Side-chain substitutions in a minibinder against Pantoea TolA

A tryptophan on a helix of TolA, a cell envelope biogenesis protein from Pantoea, marks the site studied here. Serines, a leucine and a glutamine share its helix, and the adjacent strands and loops carry several arginines. The binder is an 88-residue minibinder that meets this surface with its first helix, its third helix and a loop.

Target sequence, possibly a single domain of the protein: MLRCTGMMAATMLLLAGCSHHPEASEAQCASGMPQAQCQDVKRYIREVNASVMRNFHNAKNYVGQRCLVTAQRRPDGRYNVMRTEGNESLCLKAWQSVSSARDMPLPPPRAPQQLVFAFAPVR

Starting binder sequence: MRREFRAFYEFFSEIGLSPEEILEAYELMLRRLRERAGEKGLRFRRPGAFPASLPEDDPEARAFYELPQDVFYEIHQEFLERLRRRAQ

Structure prediction before any mutation:
């Protein structure tokens, strides 16, 4: 499986299907990427997701709803939401969670410029 | 009550603001949005909401997405600081 190919290197699809919290999908590293860089990118995505999760409250209120948030990285390491698709009420919460996330890690080399956050709370 | 205000209220209520503090924060957000939009010549239609995207390369889309997000972030940080001091 070569999900780390460069065709979608600037954007990663993030899935949260079995969690009460939004989750970034595990990053797939590009073919030929050094293992150390791949691990740095995975750790970075995990830390970004944790920052977003700290802002996402009351997930149980949105069980069965979905929202995809596409966000662009800023020079300061925060993410600006560029679009949302899904249930409007959940997408407002998702927008708040992503746009106000703080304590963002410094992006490592080869970190994506865009992320897609999937908010899909389940029981 | 508008969907945007409800989402705002729920966000700040969950972090611990009282109803009075939430109204204060909301008023402050609207004031900052109006002031900064006026400085840039923008007409701001829906503070705090992003129901549909404009194309990324549209200059108005960038202003509509970035300005509300900057103000929301500032309000969030400032009222978290207020809560921290209050808990001391």
């Amino acid at each position: 499986m070569l999900r780390c190919t460069g065709m979608m290197a600037a954007t990663m699809l993030l899935l949260a299907g079995c969690s009460h919290h939004p989750e970034a999908s595990e990053a797939q590293c590009a073919s030929g990427m050094p293992q150390a860089q791949c691990q740095d990118v995975k750790r970075y995505i995990r830390e970004v997701n944790a920052s977003v999760m700290r802002n996402f409250h009351n997930a149980k209120n949105y069980v069965g709803q979905r929202c995809l948030v596409t966000a662009q990285r800023r020079p300061d390491g925060r993410y600006n939401v560029m679009r949302t698709e899904g249930n409007e009420s959940l997408c407002l919460k998702a927008w708040q969670s992503v746009s106000s996330a703080r304590d963002m890690p410094l992006p490592p080399p080869r970190a994506p410029q865009q992320l897609v956050f999937a908010f899909a709370p389940v029981r | 009550m508008r969907r945007e205000f409800r989402a705002f209220y729920e966000f700040f209520s969950e972090i611990g603001l009282s109803p009075e503090e939430i109204l204060e924060a909301y008023e402050l957000m609207l004031r900052r949005l109006r002031e900064r939009a006026g400085e840039k010549g923008l007409r701001f239609r829906r503070p705090g909401a992003f129901p549909a995207s404009l194309p990324e390369d549209d200059p108005e889309a960038r202003a509509f997405y970035e300005l509300p997000q900057d103000v929301f972030y500032e309000i969030h940080q400032e009222f978290l600081e207020r809560l921290r001091r209050r808990a001391q």

All structures and effects are computational, with each outcome decided by a modelled interface and no assay. Each design is made from the running best, initially the starting binder, and compared with it. Substitutions are always in the binder.

The first design is E4->R + F72->W. On helix 1, E4 only grazes target L92, while F72 on helix 3 lies against target W95, Q96 and S100. In silico, the variant's affinity falls far below that of the running best. No reliable pose emerges, and the pair is discarded. The larger indole may crowd the target helix, but the charge reversal at position 4 could also contribute.

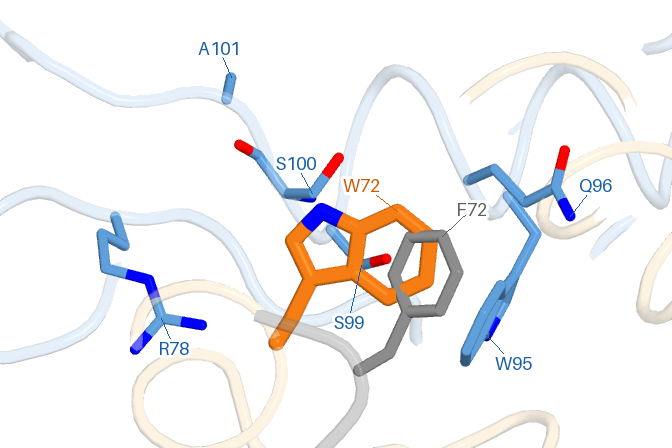
F72->W laid onto the earlier pose near target W95, Q96 and S100, with the old side chain gray, the new one orange and target residues blue. Here and below, any dashes link polar atoms that lie close in one sampled model; only those that persist from model to model count as bonds in the text.

F72->I changes the same phenylalanine alone, replacing the ring that rests on target W95, Q96 and S100. Versus the running best, it is predicted to bind much worse. The model cannot place the binder with confidence, and F72 stays. Isoleucine is hydrophobic but shorter and branched, so the site probably needs the reach and flat face of the ring.

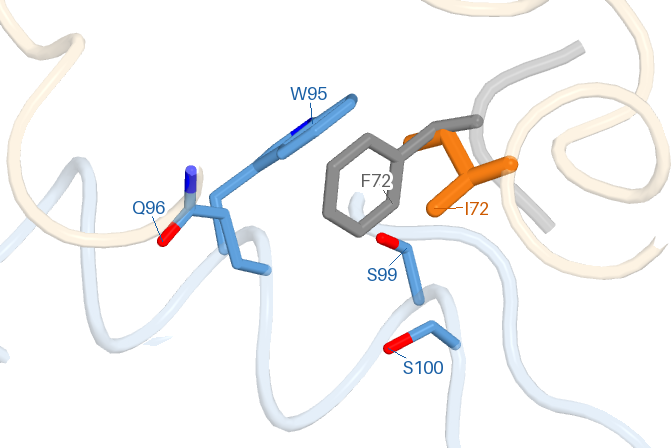
F72->I on the earlier pose, beside target W95, Q96, S99 and S100.

Y65->S + Y73->L replaces two tyrosines of helix 3, with Y65 contacting target M82 and Y73 contacting target R78 and S100. When introduced into this binder, the pair severely impairs predicted binding. It yields no dependable pose and is dropped. Both changes remove aromatic surface that can cover a methionine or an arginine, and their shares of the loss cannot be separated.

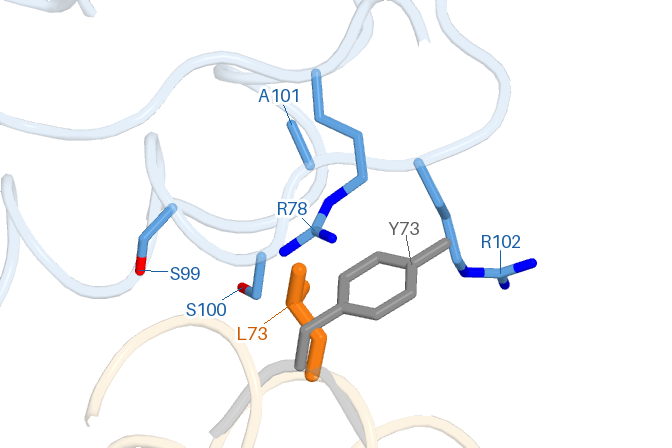
Y73->L on the earlier pose, near target R78, S100 and R102.

R3->Y alters a helix 1 arginine that forms a salt bridge with target E88. The substitution renders the binder far less potent at binding the target in the model. With no well-defined complex predicted, R3 is retained. Tyrosine cannot supply a positive charge, which suggests that the ion pair helps to anchor this end of the helix.

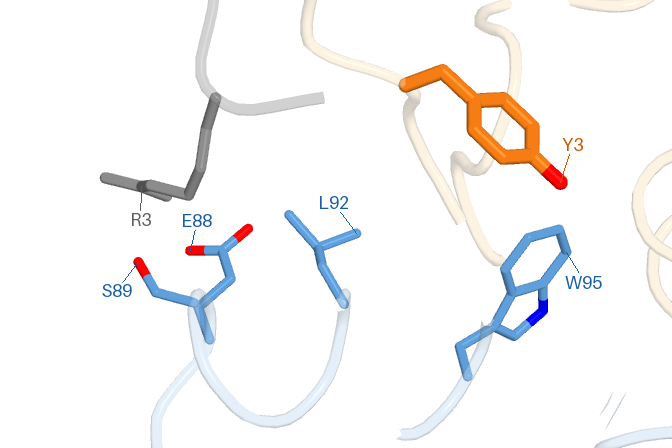
R3->Y overlaid on the earlier pose, with target E88, S89, L92 and W95.

R3->I + F72->I changes both the partner of target E88 and the ring against target W95, Q96 and S100. The variant's computed affinity declines steeply relative to the running best. Its placement is uncertain, and it is set aside. Because F72->I is already very damaging alone, this design says little about isoleucine at position 3.

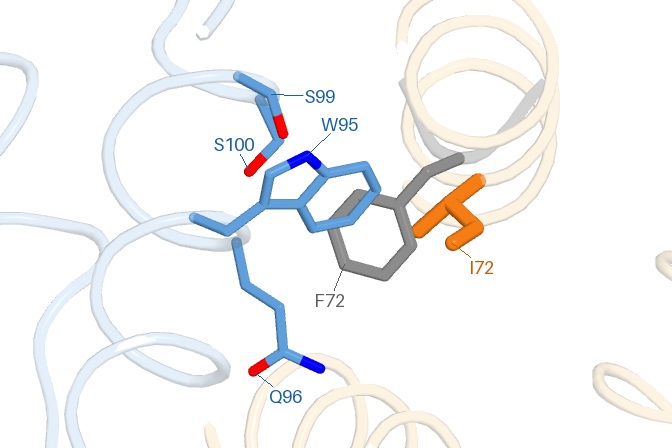
F72->I overlaid on the earlier pose, with target W95, Q96, S99 and S100.

Q69->L concerns a helix 3 glutamine that sits among target N80, V81, W95 and S99 and hydrogen bonds to the V81 backbone. Compared with the running best, the variant is expected to bind far more weakly. No trustworthy pose is found, so Q69 remains. Leucine has similar bulk but no amide, and it would probably leave a polar backbone group on the target strand without a partner.

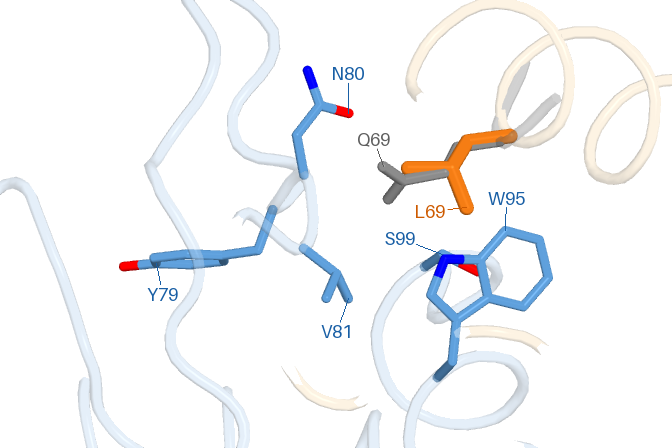
Q69->L placed on the earlier pose among target N80, V81, W95 and S99.

In S53->D + E66->S, the loop residue S53 starts out against target R83, and E66 on helix 3 only brushes target N80. Introducing the pair greatly impairs modelled binding. The complex is left unresolved, and neither change is kept. An aspartate near an arginine might seem favorable, and the original contacts do not explain so large a loss.

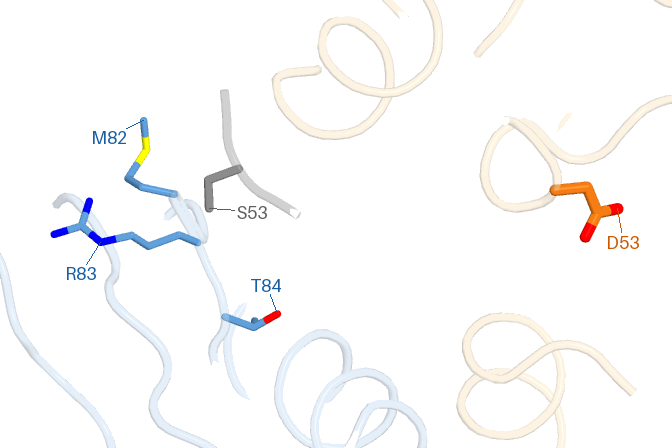
S53->D on the earlier pose, beside target M82, R83 and T84.

A7->T + H76->S involves both contacting helices. A7 rests on target L92 and makes a backbone hydrogen bond to target Q96, while H76 lies on target S100. Together the substitutions are predicted to make the binder much less potent. They give no credible pose and are rejected. Branched threonine may fit poorly where the helices approach closely, or serine may be too short to replace the histidine.

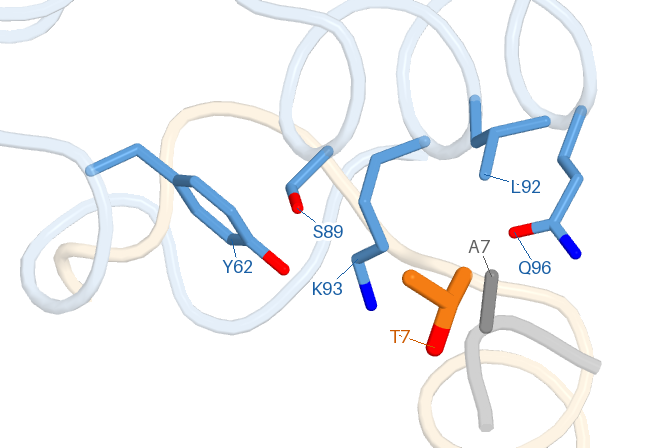
A7->T laid onto the earlier pose near target L92, K93 and Q96.

E4->I + Y73->Q replaces the glutamate at the edge of target L92 and the tyrosine on target R78 and S100. In silico, affinity drops sharply relative to the running best. The model settles on no pose, and the pair is discarded. As with Y73->L, losing the ring is a plausible cause, but a second substitution again prevents a firm assignment.

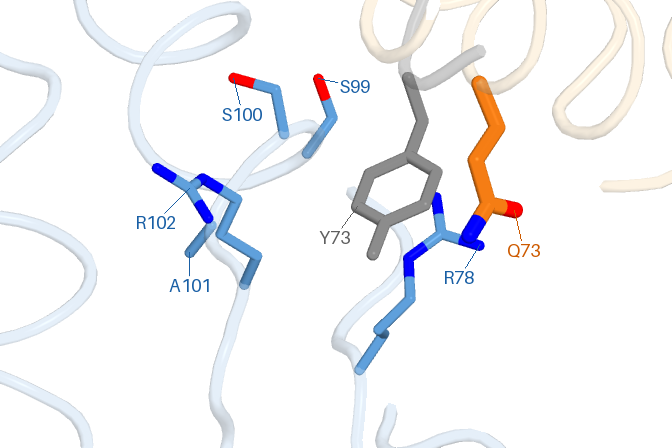
Y73->Q on the earlier pose, near target R78, S100 and R102.

Q69->D puts an acid in place of the glutamine that bonds to the target V81 backbone and contacts target N80, W95 and S99. Versus the running best, it binds much worse in the prediction. No reliable complex results, and Q69 is kept. Polarity alone appears insufficient, since aspartate is shorter, cannot donate a hydrogen bond when ionized and is costly to bury.

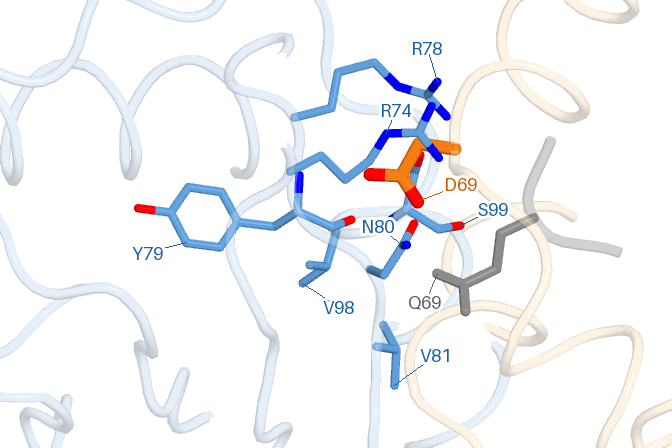
Q69->D overlaid on the earlier pose, with target R74, N80, V81 and S99.

F50->I + Q69->Y changes two neighbors of target W95, the loop phenylalanine that leans on it and the glutamine bonded to target V81. In this binder, the combination is computed to impair binding severely. It has no convincing pose and is not carried forward. Removing one ring and adding another could each disturb the fit around the tryptophan.

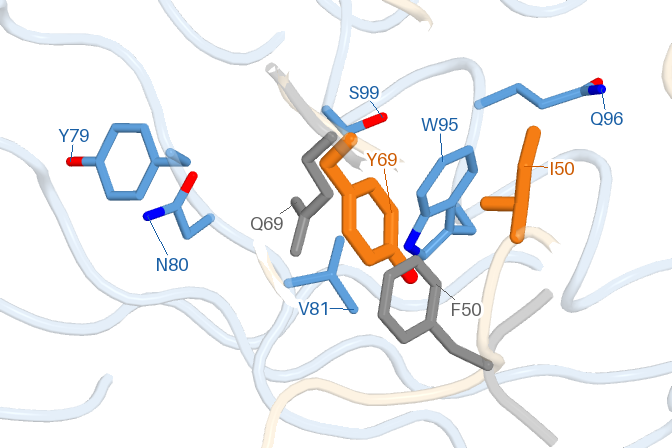
Q69->Y and F50->I on the earlier pose, near target N80, V81, W95 and S99.

Q69->Y alone tests the position among target N80, V81, W95 and S99 with F50 intact. It renders the binder far less potent in the model. The pose is again undetermined, and the starting binder remains the running best. Tyrosine suffices for a large loss, leaving the effect of F50->I unknown. The leucine, aspartate and tyrosine results together suggest a need for both the length and the amide of glutamine.

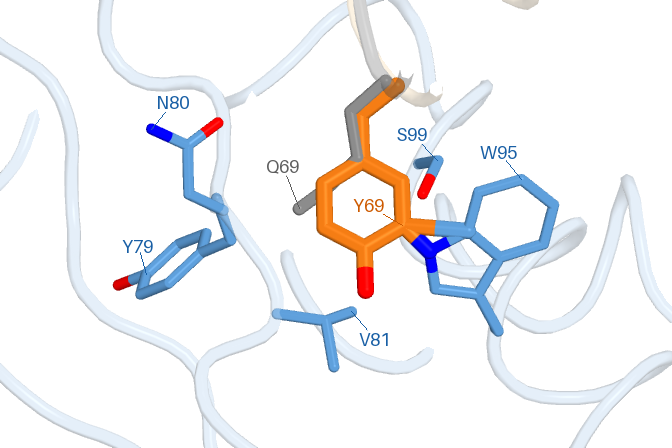
Q69->Y among target Y79, N80, V81, W95 and S99.

S13->A changes a helix 1 serine that has no persistent contact with the target. The variant's predicted affinity improves over the running best, and it becomes the new running best. A13 makes no lasting contact either, although binder R84 no longer sits close to the like-charged target R102. Alanine favors helices more than serine does, so the gain may come indirectly from a steadier helix 1.

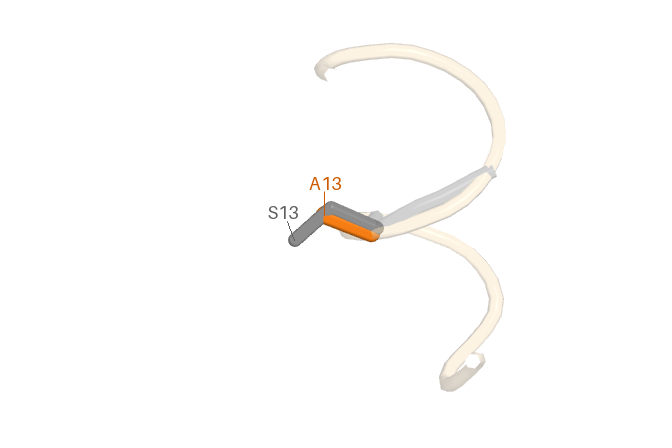
S13->A, with no target residue close enough to be drawn.

I15->D, made on the S13->A background, replaces a helix 1 isoleucine that only skims target H57. Against the running best, it is expected to bind worse, and it is dropped. D15 touches target H57 just as lightly, so the contacts offer no explanation. A charged residue that is poorly suited to helices may unsettle the binder's own packing.

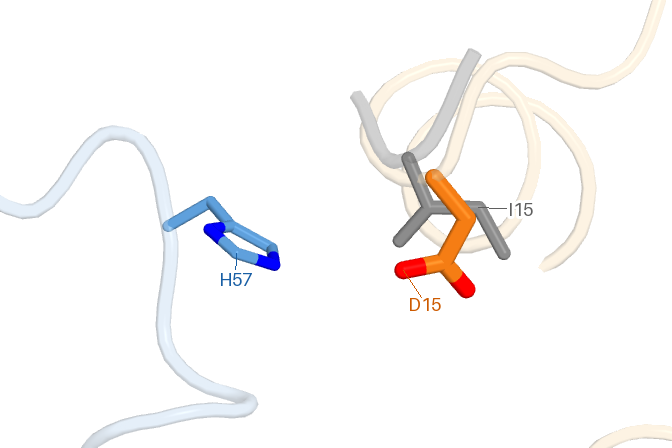
I15->D beside target H57.

Y73->H alters the tyrosine that, in the running best, contacts target R78, S100 and R102. When introduced, it impairs predicted binding, and Y73 stays. H73 lies against target R78 and gains a hydrogen bond to it, but no longer reaches target S100 or R102. Broad coverage by the larger ring seems to be worth more than the added bond, consistent with the paired leucine and glutamine designs.

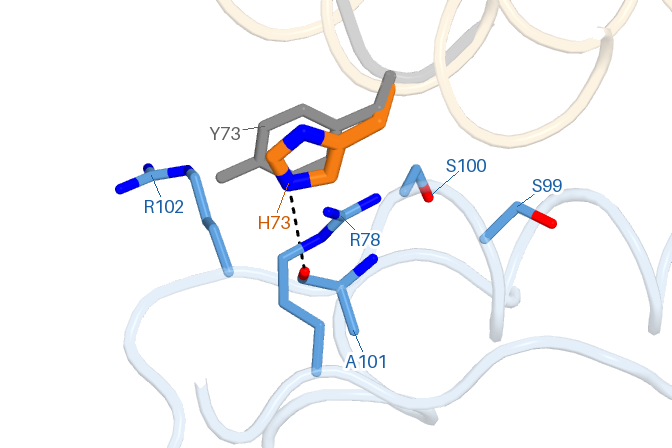
Y73->H near target R78, S100 and R102.

I15->L + P68->Q changes two marginal contacts, I15 with target H57 and P68 on helix 3 with target W95. The pair renders the binder far more potent in the prediction, and it joins S13->A in the running best. Q68 now packs against target W95, while L15 has no steady target contact. Elsewhere in the binder, E4 settles onto target L92 and the G48 backbone hydrogen bonds to target W95, whereas A7 loses its bond to target Q96 and Y73 leaves target R102. Fuller enclosure of the tryptophan is a plausible reason, but leucine may also stabilize helix 1, and neither substitution is tested alone.

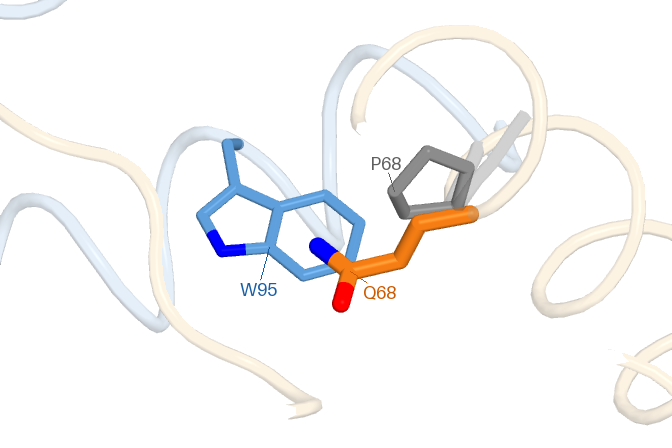
P68->Q beside target W95.

F8->I + F72->Y replaces F8 on helix 1, which lightly touches target Q96, and the F72 ring on target W95, Q96 and S100. In silico, affinity declines far below the running best. No secure pose is obtained, and both phenylalanines are retained. An added hydroxyl may not fit a closely packed site, in line with the other F72 variants, though loss of the F8 ring could equally matter.

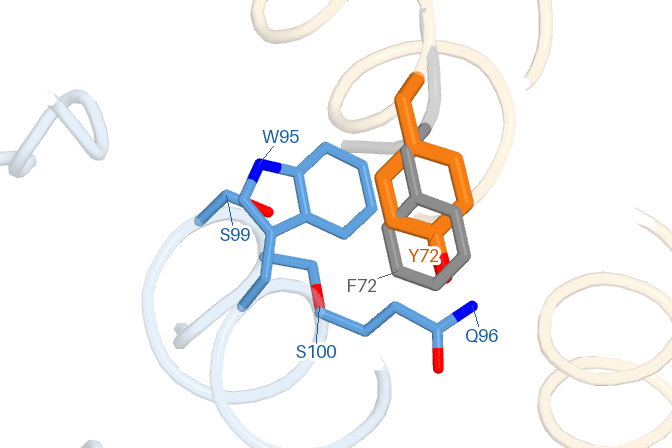
F72->Y against target W95, Q96, S99 and S100.

D70->F replaces the helix 3 aspartate that forms a salt bridge with target R74. Versus the running best, the variant is modelled to bind much worse. It cannot be positioned reliably, and D70 is kept. A bulky neutral ring is probably a poor exchange for a carboxylate facing this arginine-rich strand region.

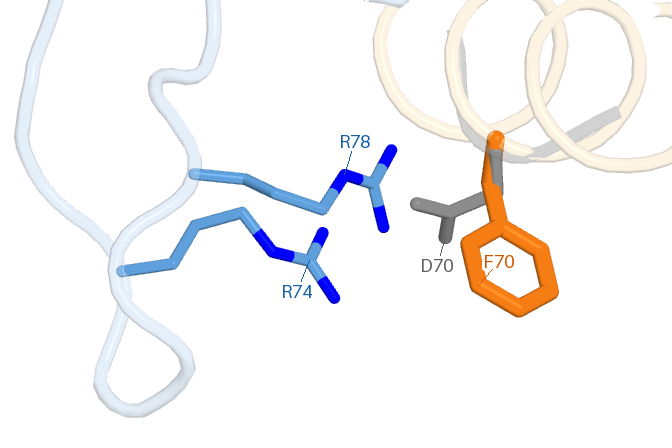
D70->F on the earlier pose, near target R74 and R78.

E4->S + P51->D changes E4, now packed against target L92, and a loop proline that grazes target T84. In this binder, the pair strongly impairs computed binding and is discarded. S4 only brushes target L92 and Q96, and D51 lies near the like-charged target E88. Binder F50 gains a backbone hydrogen bond to target T84 but loses target M82, and the bond from binder G48 to target W95 disappears. Charge repulsion, a shifted loop and thinner packing may all contribute.

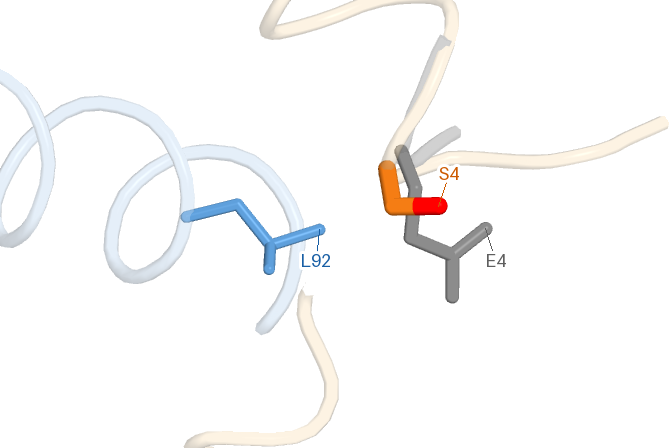
E4->S beside target L92.

The best design overall is S13->A + I15->L + P68->Q, which has a confidently modelled interface and is predicted to bind far better than the starting binder.

Final binder sequence: MRREFRAFYEFFAELGLSPEEILEAYELMLRRLRERAGEKGLRFRRPGAFPASLPEDDPEARAFYELQQDVFYEIHQEFLERLRRRAQ

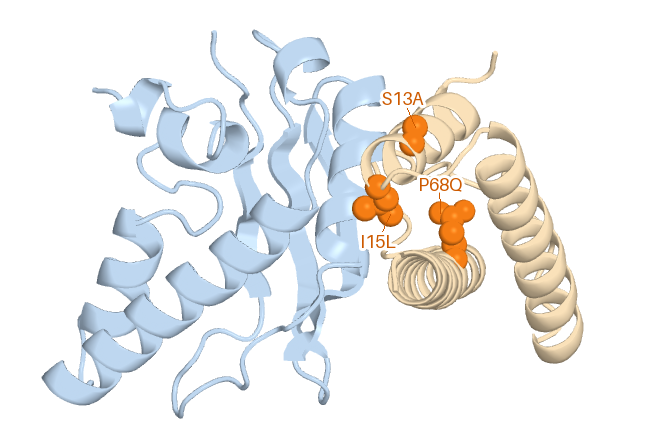
The final complex, with the target pale blue, the binder pale orange and side chains that differ from the start as orange spheres.

The predictions favor a binder that surrounds target W95, here with F50, Q68, Q69, F72 and the backbone of G48. Single substitutions give the clearest support for glutamine at 69, bonded to the target V81 backbone, phenylalanine at 72, and tyrosine at 73 across target R78 and S100. They also support complementary charges, with binder R3 facing target E88 and binder D70 facing target R74.

The final model adds contacts whose individual value is untested. On the binder, E4 and A7 cover target L92, F11 meets target N55 and Q96, and E10 pairs with target K93 and Y62. Binder E56 forms a salt bridge with target R83, and binder H76, Q77 and L80 gather around target R102.

The modelled gains come from changes at or beyond the margin of the starting interface, namely alanine at 13 and the combination of leucine at 15 with glutamine at 68. The predictions disfavor replacing the amide at 69, shrinking the rings at 72 or 73, breaking the salt bridges at 3 or 70, and placing aspartate at 15. With less certainty, because the evidence comes from paired substitutions, they also argue against a larger ring at 72 and an acidic side chain near target E88.